Scientist: The target is a LuxR C-terminal-related transcriptional regulator from Kitasatospora: MTAVDDALGDLRTSASRIGSLSDRQEEVLHLLVLDLSNQQVADHLGITERTVKAHVAALMDRLGVHSRLRLAMVALYHRMTTVPADNGHDANDRLDS

The starting antibody Fv, numbered sequentially along each chain, is: VH: QVQLVQSGAEVKKPGSSVKVSCKASGGSSSNSILSWVRQAPGQGLEWMGWIARLVGMANYAQKFQGRVIITADESSNTAYMELNSLKSEDTAVYYCAKLELLKDSSGKPSVAYALDIWGQGTMVTVSS VL: DIVLTQTPLSLPVSLGDQASISCRSSQSVSYSNGNTYLHWYLQKPGQSPKLLIYKVSNRASGVPDRFSGSGSGTDFTLKISRVEAEDLGVYFCSQESYSFISTFGAGTKLELK

Predicted complex (target, then binder):
Amino acid sequence: MTAVDDALGDLRTSASRIGSLSDRQEEVLHLLVLDLSNQQVADHLGITERTVKAHVAALMDRLGVHSRLRLAMVALYHRMTTVPADNGHDANDRLDS
Amino acid sequence: QVQLVQSGAEVKKPGSSVKVSCKASGGSSSNSILSWVRQAPGQGLEWMGWIARLVGMANYAQKFQGRVIITADESSNTAYMELNSLKSEDTAVYYCAKLELLKDSSGKPSVAYALDIWGQGTMVTVSS
Amino acid sequence: DIVLTQTPLSLPVSLGDQASISCRSSQSVSYSNGNTYLHWYLQKPGQSPKLLIYKVSNRASGVPDRFSGSGSGTDFTLKISRVEAEDLGVYFCSQESYSFISTFGAGTKLELK
């Protein structure tokens, strides 16, 4: 098992760290899925582009990735694998941490 | 202004497959989430799946799992939806539709998970 | 699974009438970030659906102010203050999940009496 399994393992590891992000970091992360520029993210959140760049750099460091593309991959992976909270105390507890 | 242009109508026999194309044109929009939605004659809208073209990841509705394949060709800016093992119940108009960034009332970008841009639709008729 | 129930399924009107369409979800469609991803579309005969209202109450670009959306929790409403001929067609409510899964109501046909 192969480069595909390694890539998925990396995404799973990075996505497991999303629960440790601040609310603002998570907001920035999910805006990256929509291919927004730093200026567009800044305008949406009411902050400066410089502050967005700092958030993106912090996200790369925190999630263990080295590109904006991989941040988007991690965000999408997380959204695809997040369990809806039908009986959801366990899932909600994981997301709270 | 981004436009989604779909391939033409098709008539298919039960048990065959159809592959519908959806080409984005008229803008510099990068890869985003492109959804496929169908509508049987006189009926409502039914989500089939999406592809995140930026990363090549796809997600499918449980009803279509195993029968639908959604792909994208970045070089031609075209996405494809292939539906296999066709039945008469698959007779429908098939739409591609794109999640888009929607501005708030002040003109600033706002994230809304809504299908703002739709293709013209592709009629697929499955009959013997 | 979320089910969106629209009422009425058919709404006959005269031009100039006020119209009101209900969308009820089987469970809350609000997220912890404070957003409610409930939307309204209009589909005219032979055309693709067009987005009218997003996130409960925001009008899409080019949508006249006679269209308004409201609601919270599980109960949502689309109102048209004065129906015009171009407003006739089928109205769908929709919900987008966290994983971008779209759910649609069955539709409400707005038609002349």
């Amino acid at each position: 098992m192969t480069a595909v399994d390694d890539a998925l393992g990396d995404l799973r590891t990075s996505a497991s760290r999303i629960g440790s992000l601040s609310d603002r970091q998570e907001e920035v992360l999910h805006l990256l899925v929509l291919d927004l520029s730093n200026q567009q993210v800044a305008d949406h959140l009411g902050i400066t582009e410089r502050t967005v760049k700092a958030h993106v750099a912090a996200l790369m460091d925190r999630l263990g990735v080295h590109s904006r593309l991989r941040l988007a991959m991690v965000a999408l992976y997380h959204r695809m694998t997040t369990v809806p909270a039908d009986n959801g105390h366990d899932a909600n507890d994981r997301l709270d941490s | 202004q981004v436009q989604l242009v779909q391939s033409g109508a098709e008539v298919k026999k039960p048990g065959s497959s159809v592959k519908v194309s959806c080409k984005a044109s008229g803008g510099s929009s990068s890869n985003s989430i492109l959804s496929w939605v169908r509508q049987a004659p006189g009926q409502g809208l039914e989500w089939m799946g999406w592809i995140a073209r930026l990363v090549g990841m796809a997600n499918y509705a449980q009803k279509f799992q195993g029968r639908v394949i959604i792909t994208a060709d970045e070089s031609s800016n075209t996405a494809y939806m292939e539906l296999n093992s066709l039945k008469s119940e698959d007779t429908a108009v098939y739409y591609c539709a794109k999640l888009e960034l929607l501005k708030d009332s002040s003109g600033k970008p706002s994230v809304a998970y809504a299908l703002d841009i739709w293709g013209q639709g592709t009629m697929v008729t499955v009959s013997s | 699974d979320i089910v969106l129930t629209q009422t009425p399924l058919s709404l006959p009107v005269s031009l100039g009438d006020q119209a009101s369409i209900s969308c009820r979800s089987s469970q809350s469609v609000s997220y912890s970030n404070g957003n409610t991803y409930l939307h309204w579309y209009l589909q005219k005969p032979g055309q693709s659906p067009k987005l009218l209202i997003y996130k409960v109450s925001n009008r899409a670009s080019g949508v006249p102010d006679r269209f308004s959306g409201s609601g919270s929790g599980t109960d949502f409403t689309l109102k048209i203050s004065r129906v015009e001929a171009e407003d006739l067609g089928v109205y769908f409510c929709s919900q987008e999940s966290y994983s971008f899964i779209s759910t649609f109501g069955a539709g409400t046909k707005l038609e002349l009496k």

All structures and binding effects here are computed rather than measured.

What happens with VH Y113->E + VL S99->F?

Colleague: VH Y113 hydrogen-bonds to target R79, and VL S99 grazes target R79 and M80. The mutant is computed to be strongly unfavorable, with no reliable binding pose. Losing the tyrosine or crowding the serine's site could be responsible.

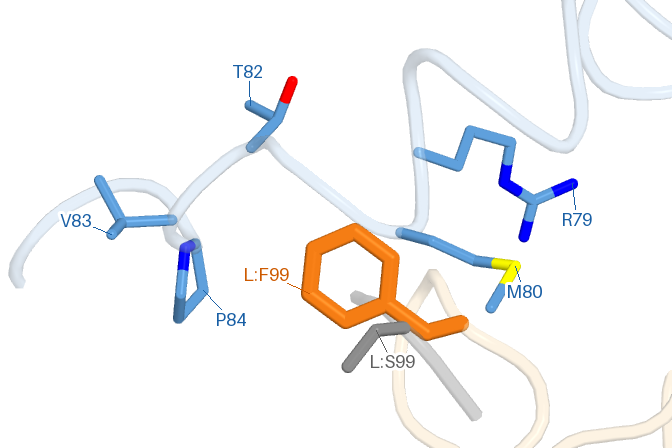
VL S99->F near target R79 and M80, with the old side chain gray, the new one orange and target residues blue. Here and below, any dashes link polar atoms that lie close in one sampled model; the text counts only contacts that most of the models share.

Scientist: And VH A58->L + VL F100->D?

Colleague: VH A58 brushes target M80, while VL F100 rests against target V33 and R79. This pair comes out behind in the prediction and cannot be placed confidently. Aspartate may be a poor substitute for a ring beside nonpolar V33.

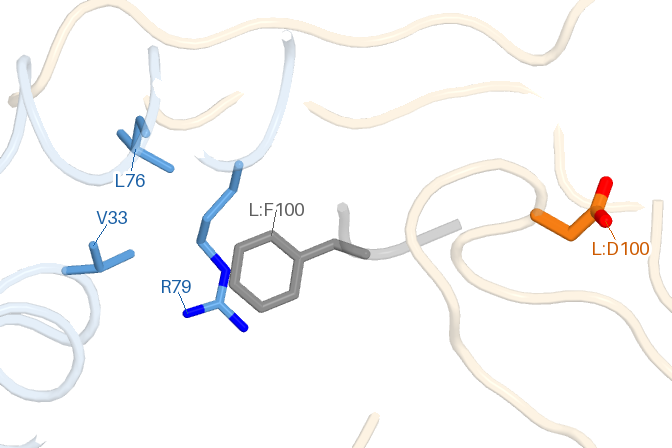
VL F100->D, overlaid on the earlier pose, with target V33, L76 and R79.

Scientist: What about VH V111->H + VL S99->Y?

Colleague: VH V111 sits against target L31, L34 and H44; VL S99 skims target R79 and M80. The prediction puts this far behind, with its pose unresolved. Histidine may suit the leucines poorly, or position 99 may lack room for a ring.

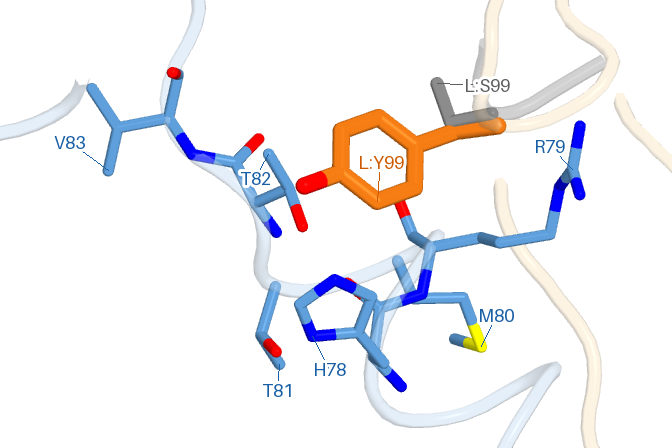
VL S99->Y, overlaid on the earlier pose, near target R79 and M80.

Scientist: VH M57->L + VL F100->L?

Colleague: VH M57 contacts target L76 and M80, and VL F100 meets target V33 and R79. The change is computed to be unfavorable. No dependable pose emerges, but since both sites stay hydrophobic, shape probably matters too.

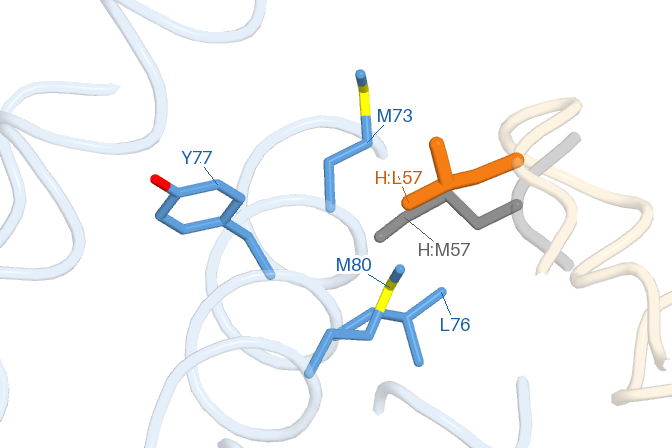
VH M57->L with target M73, L76 and M80.

Scientist: How does VH L101->I + VL Y98->F fare?

Colleague: VH L101 touches target L36. VL Y98 lies against target R79 and shares a backbone hydrogen bond with it. The prediction is about level, so neither substitution is kept. VH I101 reaches target L34 and L36, and VH M57 adds target M73. VL F98 keeps both R79 interactions and adds target P84, suggesting the hydroxyl is dispensable in this pose.

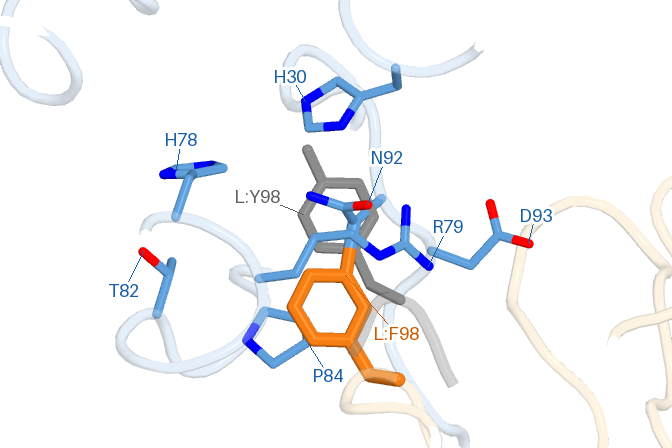
VL Y98->F near target H78, R79 and P84.

Scientist: And VH I33->S + VH Y113->F?

Colleague: VH I33 lightly touches target V33 and L76, while VH Y113 hydrogen-bonds to target R79. This comes out far behind in the prediction, without a trustworthy pose. Removing the tyrosine's hydroxyl or the isoleucine's nonpolar bulk could explain it.

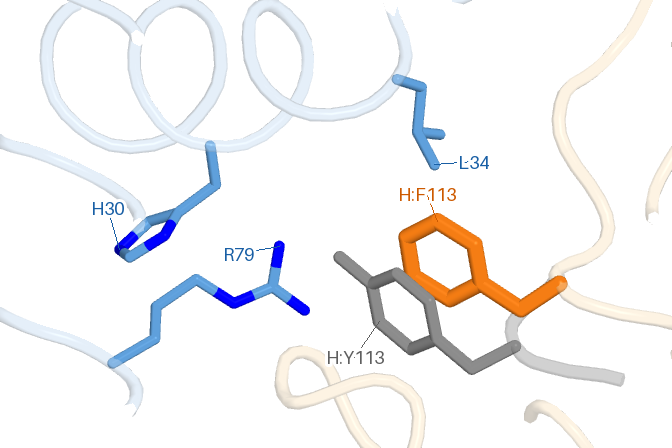
VH Y113->F with target H30, L34 and R79.

Scientist: What of VH I33->R + VH L54->N?

Colleague: VH I33 grazes target V33 and L76, and VH L54 leans on target L69. The pair is computed to be highly unfavorable, and its placement is uncertain. This hydrophobic patch probably offers little to charged or polar side chains.

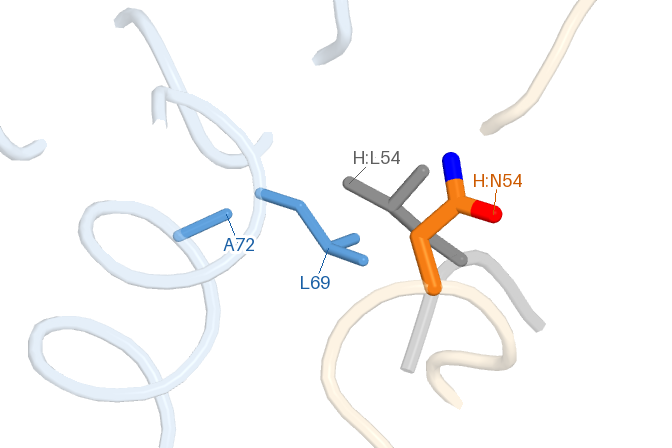
VH L54->N, overlaid on the earlier pose, beside target L69 and A72.

Scientist: VL Y98->R + VL F100->Y?

Colleague: Both original rings contact target R79, and F100 also meets target V33. The prediction is roughly a tie, so the working design stays. In a shifted pose, VL R98 forms a salt bridge with target D93, and VL Y100 retains V33. VH N31 gains target D35 and VL Y31 gains D93, so new contacts may offset those lost at R79.

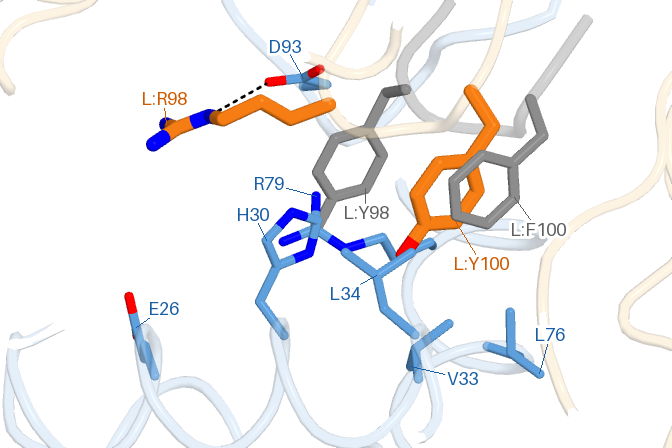
VL Y98->R + VL F100->Y with target V33, R79 and D93.

Scientist: How about VH A52->D + VL Y98->F?

Colleague: VH A52 nestles against target L76, and VL Y98 against target R79. The mutant falls far behind in the prediction and has no settled pose. Since Y98->F is tolerated in another pairing, the likelier cause is a carboxylate pressed against leucine.

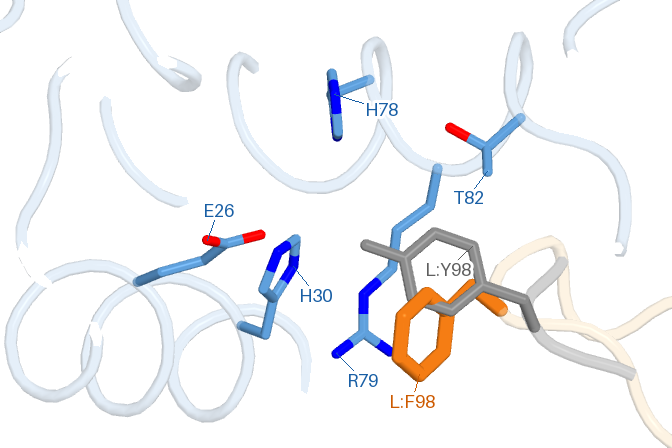
VL Y98->F near target H30, H78 and R79.

Scientist: And VH L101->F + VL Y98->G?

Colleague: VH L101 meets target L36, while VL Y98 engages target R79. This is computed to be unfavorable, with no reliable contacts to inspect. Glycine may sacrifice packing and loosen the loop, or phenylalanine may be too bulky.

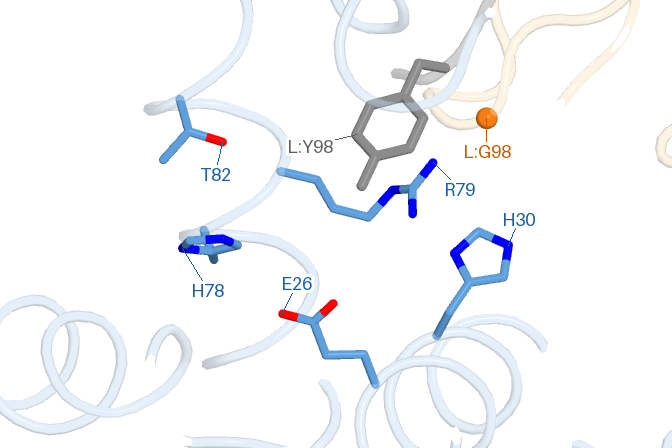
VL Y98->G with target H78, R79 and T82.

Scientist: What does VH S32->G + VH K103->R do?

Colleague: Neither original residue touches the target consistently. The mutant comes out ahead in the prediction and becomes the working design. The pose shifts, with VH G32 brushing target V33, L34 and D35, while VH R103 makes no steady contact. VH N31 now touches and hydrogen-bonds to target D35, VH M57 gains target M73, and VH V111 loses target L31. Glycine may let CDR-H1 settle closer, though neither substitution is tested alone.

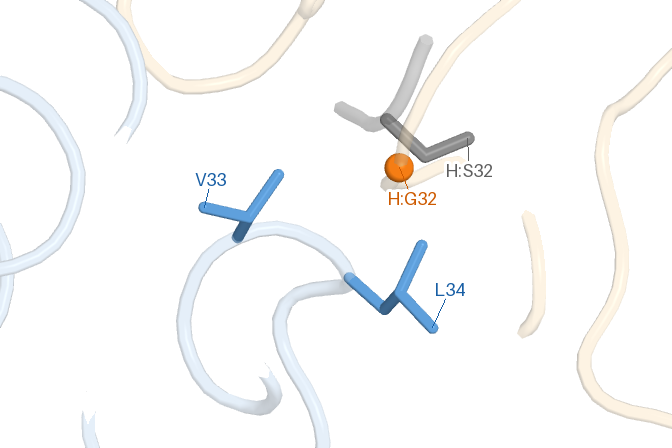
VH S32->G beside target V33 and L34.

Scientist: From there, VL N33->R + VL Y98->I?

Colleague: VL N33 touches and hydrogen-bonds to target D93. VL Y98 now lies against target H78 and R79, with a hydrogen bond to H78 and a backbone one to R79. The pair is computed to be unfavorable. The pose moves, VL R33 forms a salt bridge with target E27, and VL I98 keeps only the backbone bond. The bridge perhaps fails to repay the lost contacts.

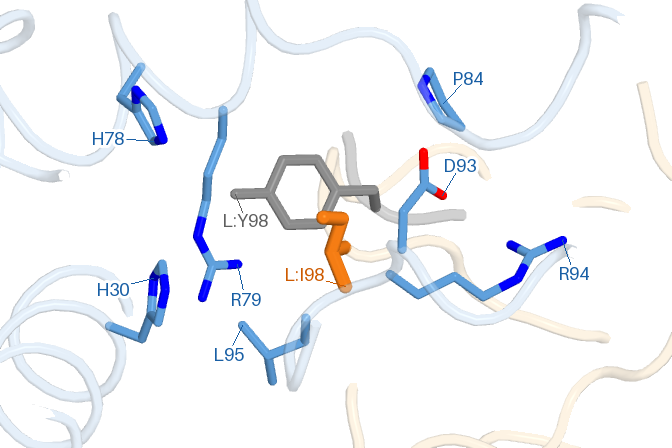
VL Y98->I near target H78, R79 and D93.

Scientist: VL S32->W + VL Y98->S?

Colleague: VL S32 has a backbone hydrogen bond with target D96, and VL Y98 holds target H78 and R79. This lands far behind in the prediction, lacking a credible pose. Serine may cover too little surface, or tryptophan may crowd its neighbors.

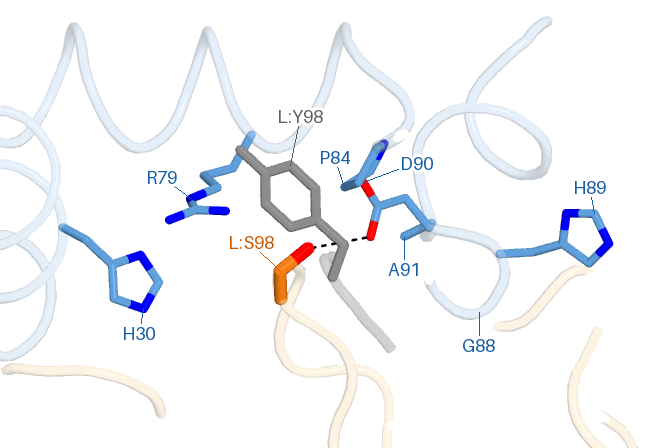
VL Y98->S with target H30, R79 and P84.

Scientist: What about VH L54->F + VH L101->P?

Colleague: These leucines touch target L69 and L36, respectively. The mutant is computed to be favorable, and both substitutions carry forward. In a shifted pose, VH F54 spans target V33, D35, L69 and A72, while VH P101 meets target L31, L34 and H44. VH R103 hydrogen-bonds to the backbone of target H44, although VL S99 loses a bond to target R79. Broader ring packing and a stiffer CDR-H3 may both contribute.

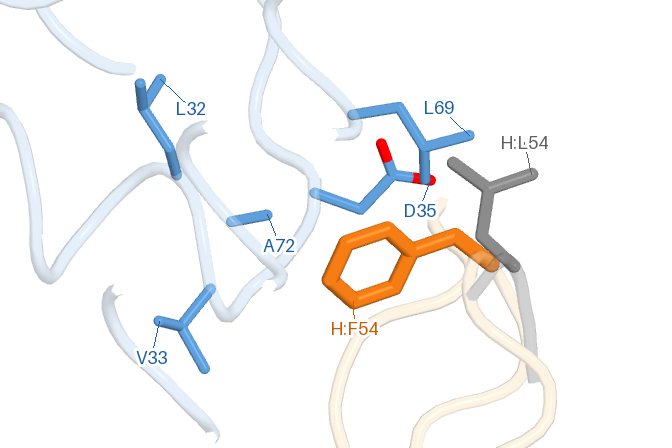
VH L54->F with target V33, D35, L69 and A72.

Scientist: And VH S110->R + VL N33->K?

Colleague: VH S110 only skims target E27, as VL N33 now does target D93. This comes out ahead in the prediction and becomes the working design. VL K33 forms salt bridges with target D23 and E26. VH R110 makes a backbone hydrogen bond with E27, though it sits near positively charged target R24. Attraction to the acidic patch plausibly outweighs that repulsion.

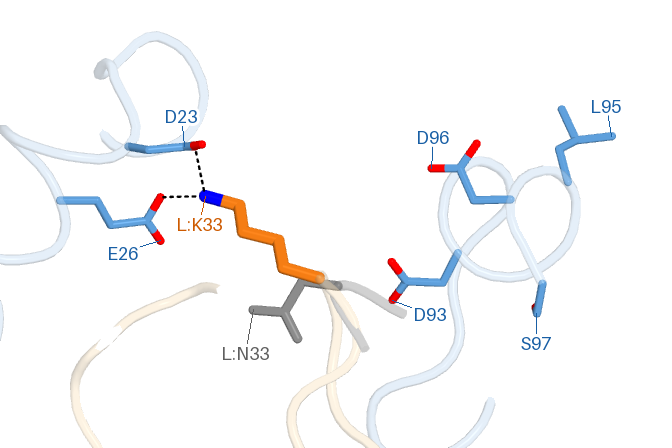
VL N33->K near target D23, E26 and D93.

Scientist: How does VH S29->M + VH Y113->L fare?

Colleague: VH S29 grazes target Q40, and VH Y113 now rests on target L34. The pair is computed to be strongly unfavorable. VH M29 finds no steady partner, VH L113 still touches L34, and VL F100 gains target V33. These contacts do not explain so large a drop.

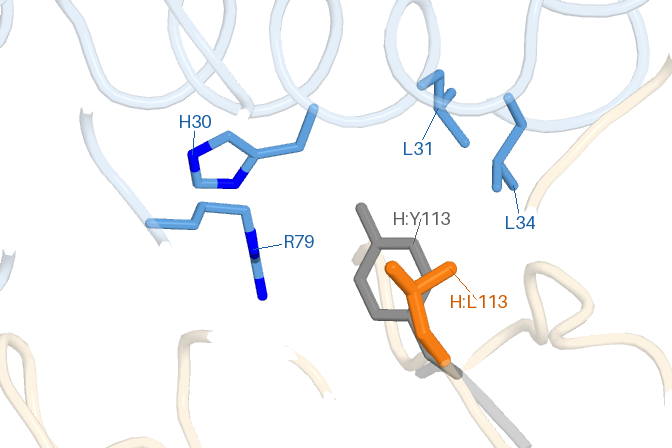
VH Y113->L with target H30, L34 and R79.

Scientist: Which design is best overall?

Colleague: The one carrying VH S32->G + L54->F + L101->P + K103->R + S110->R and VL N33->K. It comes out far ahead of the start in the prediction, with a moderately confident interface. Its sequence is: VH: QVQLVQSGAEVKKPGSSVKVSCKASGGSSSNGILSWVRQAPGQGLEWMGWIARFVGMANYAQKFQGRVIITADESSNTAYMELNSLKSEDTAVYYCAKLEPLRDSSGKPRVAYALDIWGQGTMVTVSS VL: DIVLTQTPLSLPVSLGDQASISCRSSQSVSYSKGNTYLHWYLQKPGQSPKLLIYKVSNRASGVPDRFSGSGSGTDFTLKISRVEAEDLGVYFCSQESYSFISTFGAGTKLELK

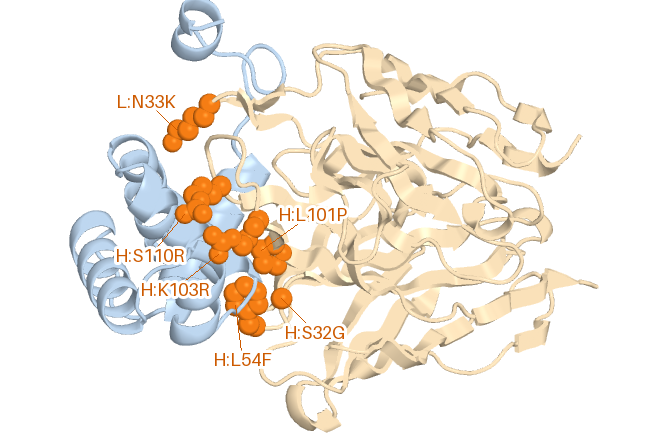
The final complex, with the target pale blue, the binder pale orange and side chains that differ from the start as orange spheres.

Scientist: So what does this target want from a binder?

Colleague: The predictions favor hydrophobic cover for its helices. VH W50, F54, V55 and M57, with VL F100, cover target L69, A72, M73, L76 and M80. VH I33, P101, V111 and Y113 cover target L31, V33 and L34. Around that core, they favor an aromatic VL 98 against target H78 and R79, glycine at VH 32, and basic residues: VL K33 at target D23 and E26, VH R110 at target E27, and VH R103 at the backbone of target D43 and H44.

They disfavor polar or charged replacements at VH 33, 52, 54 and 111, large rings at VL 99, tiny residues at VL 98, and losing the ring at VL 100. Every mutant replacing VH Y113 falls far behind. Because all substitutions come in pairs, these preferences for individual positions remain inferences.